The starting design was an 88-residue helical minibinder, modelled against the ribosomal processing cysteine protease Prp from Eubacteriales.

Target sequence: MTKIRFTLKSGQPVSFLMEGHAGAGLSGNDIVCAALSSAAYMAANTITDVMGVRADAAVSDARFSLSLPDDTPREAIQVMEGLRLHFVQLEDQYPASIQLENTEV

Starting binder sequence: MAEEAKREDAYLYERFQEAARLLEEGSEESREKAKKIFEEIREKVEKFVNRLMELMREDPENASKYNAMWSVATAMQFYINSLLEELN

Modelled complex:
Amino acid sequence: MTKIRFTLKSGQPVSFLMEGHAGAGLSGNDIVCAALSSAAYMAANTITDVMGVRADAAVSDARFSLSLPDDTPREAIQVMEGLRLHFVQLEDQYPASIQLENTEV
Amino acid sequence: MAEEAKREDAYLYERFQEAARLLEEGSEESREKAKKIFEEIREKVEKFVNRLMELMREDPENASKYNAMWSVATAMQFYINSLLEELN
Repeated sequence: MTKIRFTLKSGQPVSFLMEGHAGAGLSGNDIVCAALSSAAYMAANTITDVMGVRADAAVSDARFSLSLPDDTPREAIQVMEGLRLHFVQLEDQYPASIQLENTEV
Repeated sequence: MAEEAKREDAYLYERFQEAARLLEEGSEESREKAKKIFEEIREKVEKFVNRLMELMREDPENASKYNAMWSVATAMQFYINSLLEELN
């Protein structure tokens, strides 16, 4: 079970936290987790490395988070929304493997 | 359409998970069963990956659903191909 929390501000995603891991065993059980991680890294790298946004990114064992600063360009927020929509579709297809929450602040 | 693709994905994923569980058991018997399942679905997964790309063009209203399934299906394909190469 991978748990994902998006924090929304005025309906727009400004951070995510991805934590938990399905597999203690062979990587076959982690295939959905791999798909989630690949998309999250691409979105984070696009925002930080391509767009130059100084986001607060943290990676550790079974945790990956990204927090956008208050002055984040709209285009970077749209990348984060694209990620959120992708995860909504993945949760719809793999509900036993993914728990997605969206929290307005 | 989208519902048919969802059913095919669920079938292939379930078979994939069964084979993965068998590998985790670690016995020679369980590994042999897992290999047979991966051999069974290998071509089906490959065809499904290609079909999803076609569906993204043919049914663009559901492209995000097909893309989500595609991301997992390609991961299954790479895993199966790599695993069967090492077992042989």

The binder lay against Prp with its first and third helices. At one end, binder K6, D9 and K65 made polar contacts with the target's Q89 to Y94 stretch. In the middle, binder Y13, F16, V72 and A75 covered a hydrophobic patch formed by target I31, V32 and Y94. At the other end, binder A20, E24 and Y79 met target S27 to N29, where a loop runs into a helix.

Every structure and outcome here came from computation, and nothing was measured in an assay. Each trial applied swaps to the working design, the best binder up to that point, and was compared with it.

## Trial 1: D9→W + A75→L

Binder D9, on the first helix, hydrogen-bonded to target Q93 and Y94, while A75, on the third, rested against target I31. One would have expected the D9→W + A75→L variant to bind more weakly than the working design. No reliable bound arrangement emerged. Both swaps added bulk at existing contacts, so crowding was plausible, though neither could be singled out.

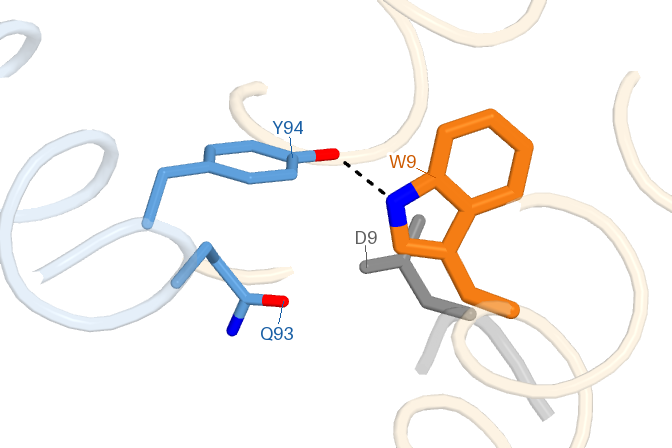
D9→W beside target Q93 and Y94, with the old side chain in gray, the new one in orange and target residues in blue. Dashes in these pictures mark polar contacts in a single prediction; the description keeps to bonds found in a majority of the models.

## Trial 2: D9→T + F16→I

Binder D9 was swapped again, along with F16, whose ring lay on target G28 and I31. Within the binder, this change lowered the predicted affinity, and the pose became uncertain. Threonine and isoleucine both branch close to the backbone and suit helices less well than many residues, and isoleucine may have covered less of the target than the ring had.

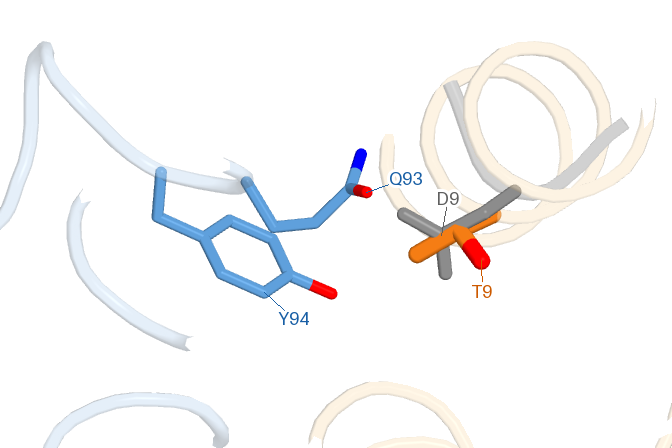
D9→T with target Q93 and Y94.

## Trial 3: D9→S + A20→V

Here a serine at binder position 9 came with a swap of A20, which sat against target G28. Predicted affinity for the variant went down. With no dependable model of the complex, the cause stayed open, and the starting design remained in place.

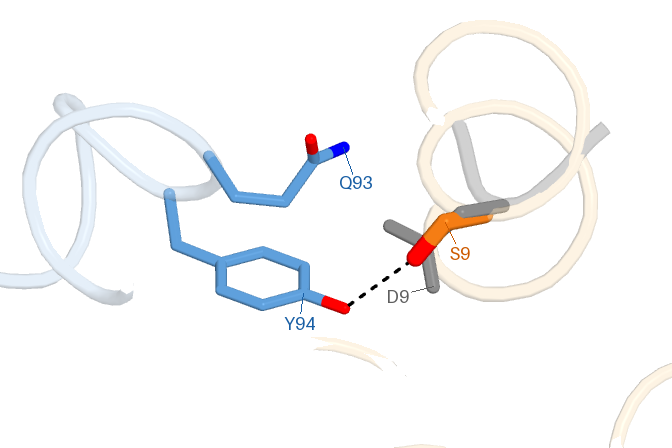
D9→S next to target Q93 and Y94.

## Trial 4: D9→A + S27→D

This trial removed the carboxylate of binder D9 and added one at the binder's own S27, a loop residue with no lasting target contact. One would have expected this variant to bind about as tightly as the working design, which was retained.

Binder A9 still touched target Q93, binder D27 stayed off the interface, and binder V72 picked up target V32. The hydrogen bonds of D9 thus appeared dispensable, and their loss alone was unlikely to explain the earlier results.

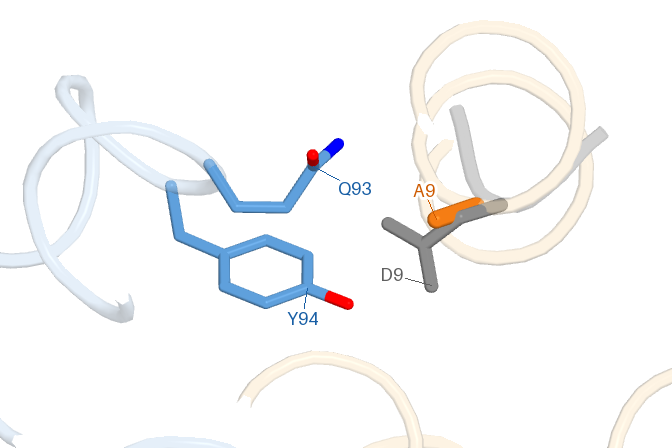
D9→A alongside target Q93 and Y94.

## Trial 5: K65→V + S71→H

On the binder's third helix, K65 hydrogen-bonded to target Q89, and S71 only grazed target A35, H86 and L90. The change was predicted to decrease affinity, and the binder could not be placed with confidence. Valine could not supply the lysine's hydrogen bond, and histidine may have been too large for the serine's space.

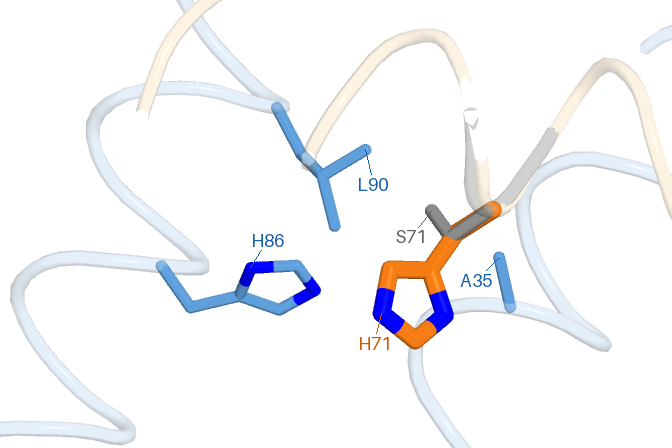
S71→H with target A35, H86 and L90.

## Trial 6: A20→S + V72→W

Binder A20 touched target G28, and V72 packed against target Y94 in the middle of the interface. Predicted affinity fell, again without a trustworthy pose. A tryptophan in so central a position could have held the helix away from the target, although the serine may have contributed too.

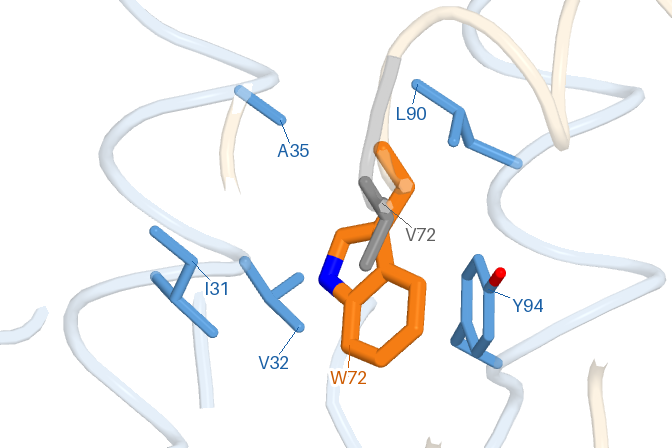
V72→W among target I31, V32, A35, L90 and Y94.

## Trial 7: Y13→F + M69→I

Binder Y13 lay across target I31, V32 and Y94, and M69 leaned on target Q93. One would have expected the Y13→F + M69→I variant to bind more tightly, and it became the working design.

Binder F13 kept V32 and Y94, I69 kept Q93, and binder K65 gained a salt bridge to target D92. Removing a hydroxyl may have suited the hydrophobic patch, and the less flexible isoleucine may have settled the packing nearby, but the two were not tested separately.

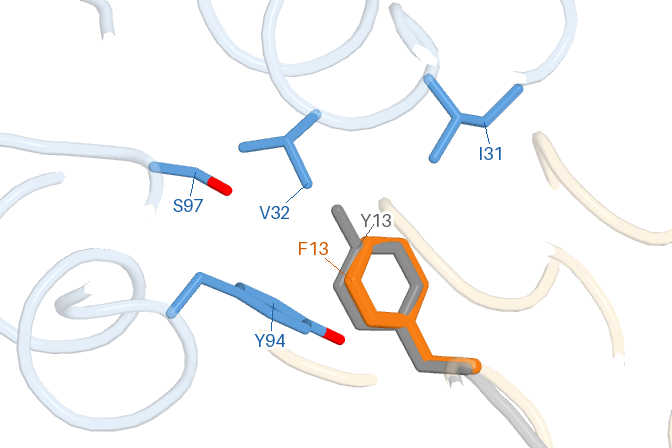
Y13→F with target I31, V32, Y94 and S97.

## Trial 8: F16→Y + Y79→A

Binder F16 packed on target G28 and I31, while Y79 by now only brushed L26, G28 and I31. This change increased the predicted affinity, and both swaps were carried forward.

Binder Y16 kept the ring's contacts, added target L26 and hydrogen-bonded to its backbone. Binder A79 hardly met the target, but L83 reached L26 and V72 reached V32, while A75 eased off I31. The new hydroxyl probably suited the exposed backbone of the loop, and trimming Y79 may have made room.

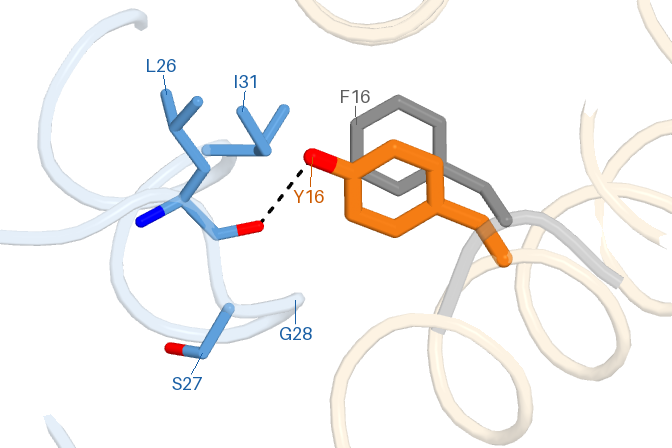
F16→Y against target L26, S27, G28 and I31.

## Trial 9: D9→Y + A10→L

Binder D9 still hydrogen-bonded to target Q93 and Y94, and its neighbour A10 lightly touched Q93. Predicted affinity dropped sharply, and no convincing complex was found. Since alanine had been tolerated at position 9, the added bulk seemed a likelier cause than the missing carboxylate.

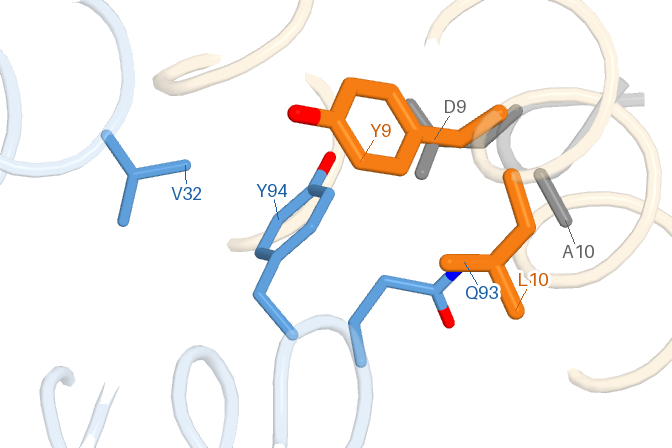
D9→Y + A10→L, laid onto the earlier design's pose, with target V32, Q93 and Y94.

## Trial 10: Y16→M + A75→W

Binder Y16 held the target's L26 backbone and covered G28 and I31, while A75 sat just off I31. One would have expected this variant to bind far more weakly. Its pose was unresolved. Methionine gave up both ring and hydroxyl, and tryptophan may have overfilled position 75, where leucine had also been part of a setback.

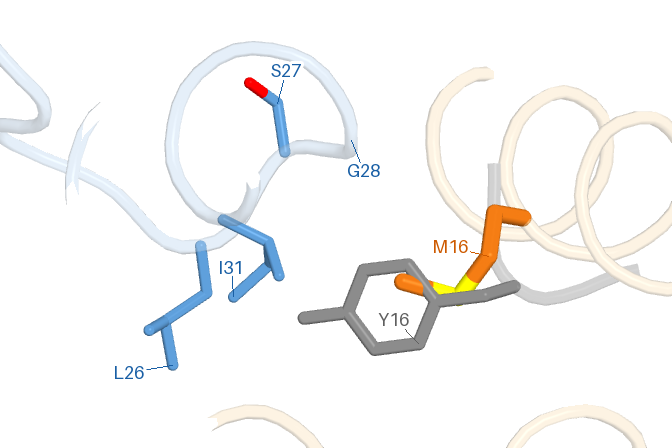
Y16→M, laid onto the earlier design's pose, with target L26, S27, G28 and I31.

## Trial 11: A20→V + S71→L

Both binder residues made only glancing contact, A20 with target L26 and S27, and S71 with A35, H86 and L90. The change was predicted to decrease affinity greatly, and it left no reliable pose. Leucine and histidine at position 71 had now both accompanied losses, hinting at limited room there.

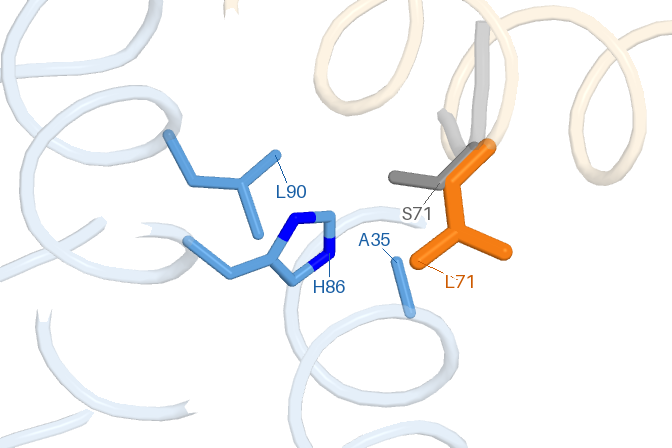
S71→L near target A35, H86 and L90.

## Trial 12: A20→V + L83→R

The same swap of binder A20, at the edge of the target loop, was paired with one at L83, which rested on target L26. Predicted affinity rose substantially, and this became the working design.

Binder R83 formed a salt bridge with target D30, and V20 packed on S27 and G28. Binder Y16 moved from L26 to hydrogen-bond with D30, and binder Q17 bonded to the S27 backbone, while F13 lost a contact with G28. Giving the acidic D30 both a positive partner and a hydrogen-bond donor was a likely source of the gain. Because V20 fitted here, S71→L became the main suspect in the previous trial.

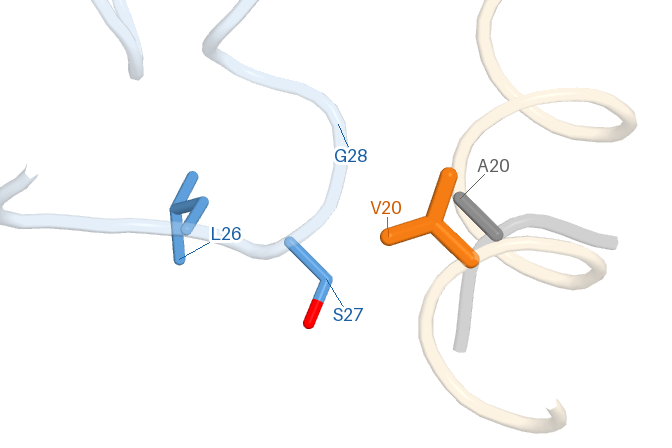
A20→V beside target L26, S27 and G28.

## Trial 13: K65→E + R83→A

Binder K65 paired with target D92 and hydrogen-bonded to Q89, while R83 paired with target D30. One would have expected this variant to bind much more weakly than the working design.

Binder E65 scarcely reached Q89, A83 had no stable contact, and Y16 let go of target G28 and D30. Salt bridges had vanished at both ends of the interface, and the glutamate was probably repelled by D92, though each swap's share was unknown.

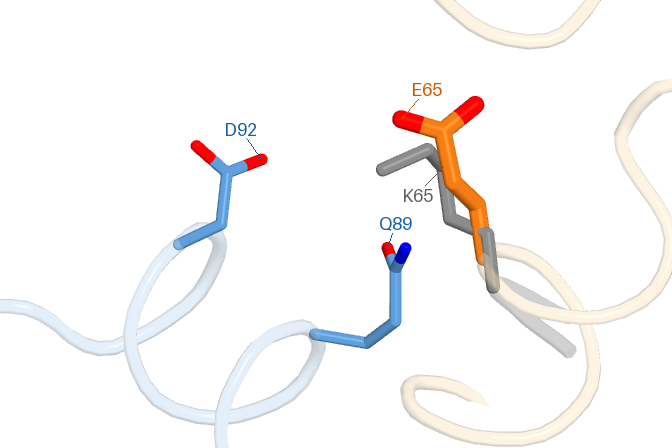
K65→E with target Q89 and D92.

## Trial 14: Y16→H + S64→V

Binder Y16 packed on target G28, D30 and I31 and hydrogen-bonded to D30, whereas S64 only skimmed target Q89. This change cut the predicted affinity steeply.

Binder H16 retained just I31, and binder Q17 and R21 came away from target S27. New packing by V64 on target L85 and Q89, and by K65 on Q89, did not compensate. Histidine was probably too short to reach D30 and steady that end of the interface.

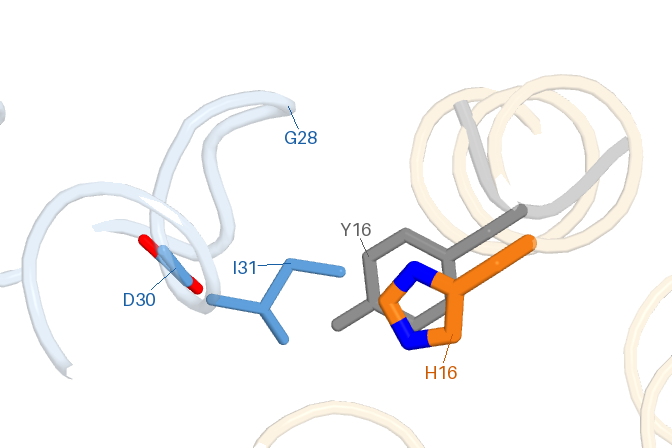
Y16→H with target G28, D30 and I31.

## Trial 15: A10→R + E28→P

Binder A10 made slight contact with target Q93, and E28, on the second helix, had no regular target partner. Predicted affinity stayed about the same, so neither swap was kept.

Binder R10 hydrogen-bonded to the Q93 backbone, P28 stayed clear, and R21 lost target S27. Position 10 could evidently hold a long side chain, but an exposed hydrogen bond, competing with water, may have been worth little.

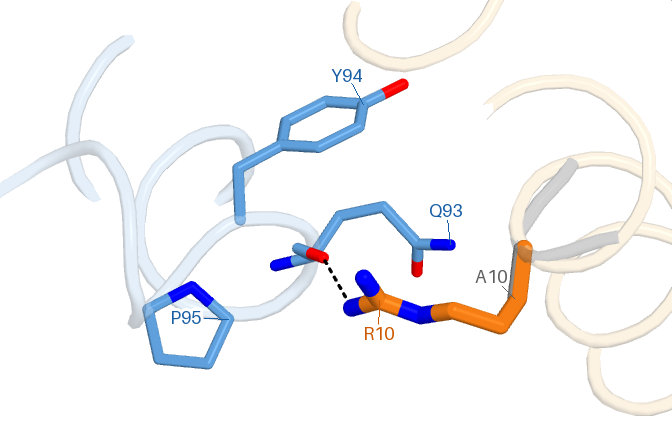
A10→R near target Q93, Y94 and P95.

## Trial 16: E32→R + E40→S

Binder E32 and E40 both lay on the second helix, away from the interface. One would have expected this variant to bind about as tightly, and the working design stood.

Neither new residue engaged the target. Binder K65 gained a hydrogen bond to the target's Q89 backbone, and Q17 lost its packing on S27. Charge this far from the contact surface seemed to matter little.

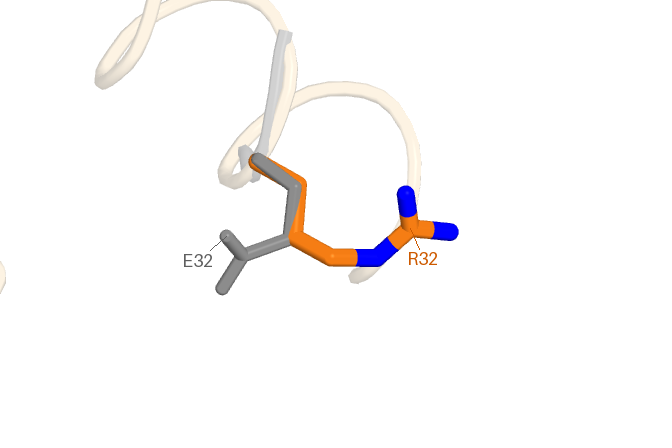
E32→R, with no target residue close enough to be drawn.

## Trial 17: F13→K + R21→H

Binder F13 covered target I31, V32 and Y94, and R21 lay against target S27. The change was predicted to decrease affinity by a wide margin.

Binder K13 held only Y94, and H21 lost the target. Although S64 gained target Q89, binder K6 and D9 loosened on Q93, and Y16 lost its hydrogen bond to D30. A charged, flexible side chain on the hydrophobic patch probably unsettled the first helix, though the histidine's role was not isolated.

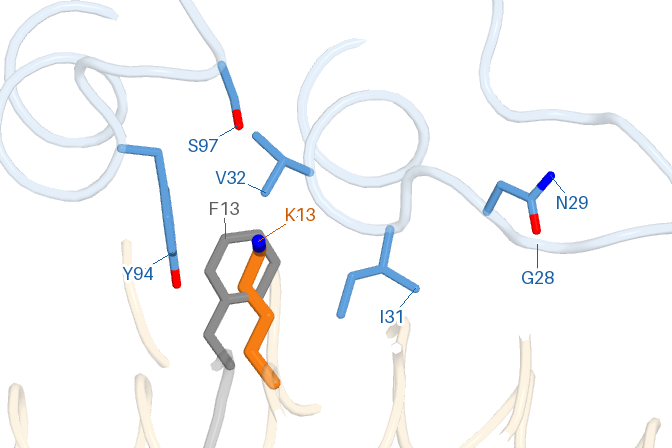
F13→K with target G28, N29, I31, V32, Y94 and S97.

## The resulting design

The best design was the one from trial 12, carrying Y13→F + F16→Y + A20→V + M69→I + Y79→A + L83→R. Its interface was modelled with confidence, and its predicted binding was far stronger than the starting design's.

Final binder sequence: MAEEAKREDAYLFERYQEAVRLLEEGSEESREKAKKIFEEIREKVEKFVNRLMELMREDPENASKYNAIWSVATAMQFAINSRLEELN

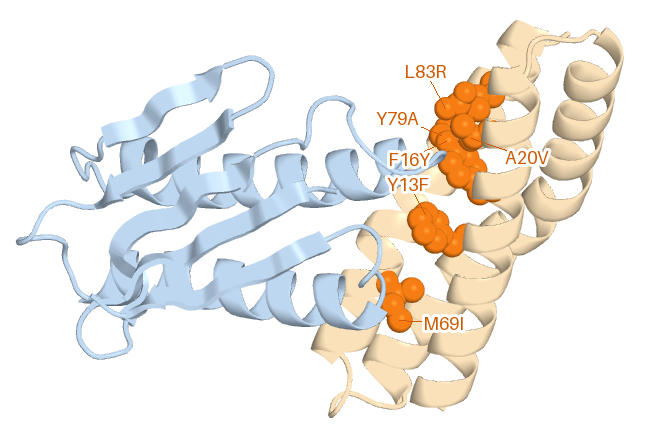
The whole final complex, with the target in pale blue, the binder in pale orange and side chains that differ from the start as orange spheres.

For this target, the predictions favored a hydrophobic centre with positive charges on either side. Target I31, V32 and Y94 were best covered by phenylalanine at binder position 13, supported by V72, A75 and M76, with A68 and I69 packing on the target's neighbouring helix. Target D30 was well served by tyrosine at binder position 16 and arginine at 83, while lysine at 6 and 65 answered target D92. Along the target's S27 and G28, the models favored a compact valine at binder position 20 with polar partners at 17 and 24, alongside alanine at 79.

With the caution that swaps always came in pairs, the predictions argued against bulky side chains at binder positions 9, 71, 72 and 75, a charge at 13, losing the tyrosine at 16, and removing or reversing the positive charges facing the target's aspartates.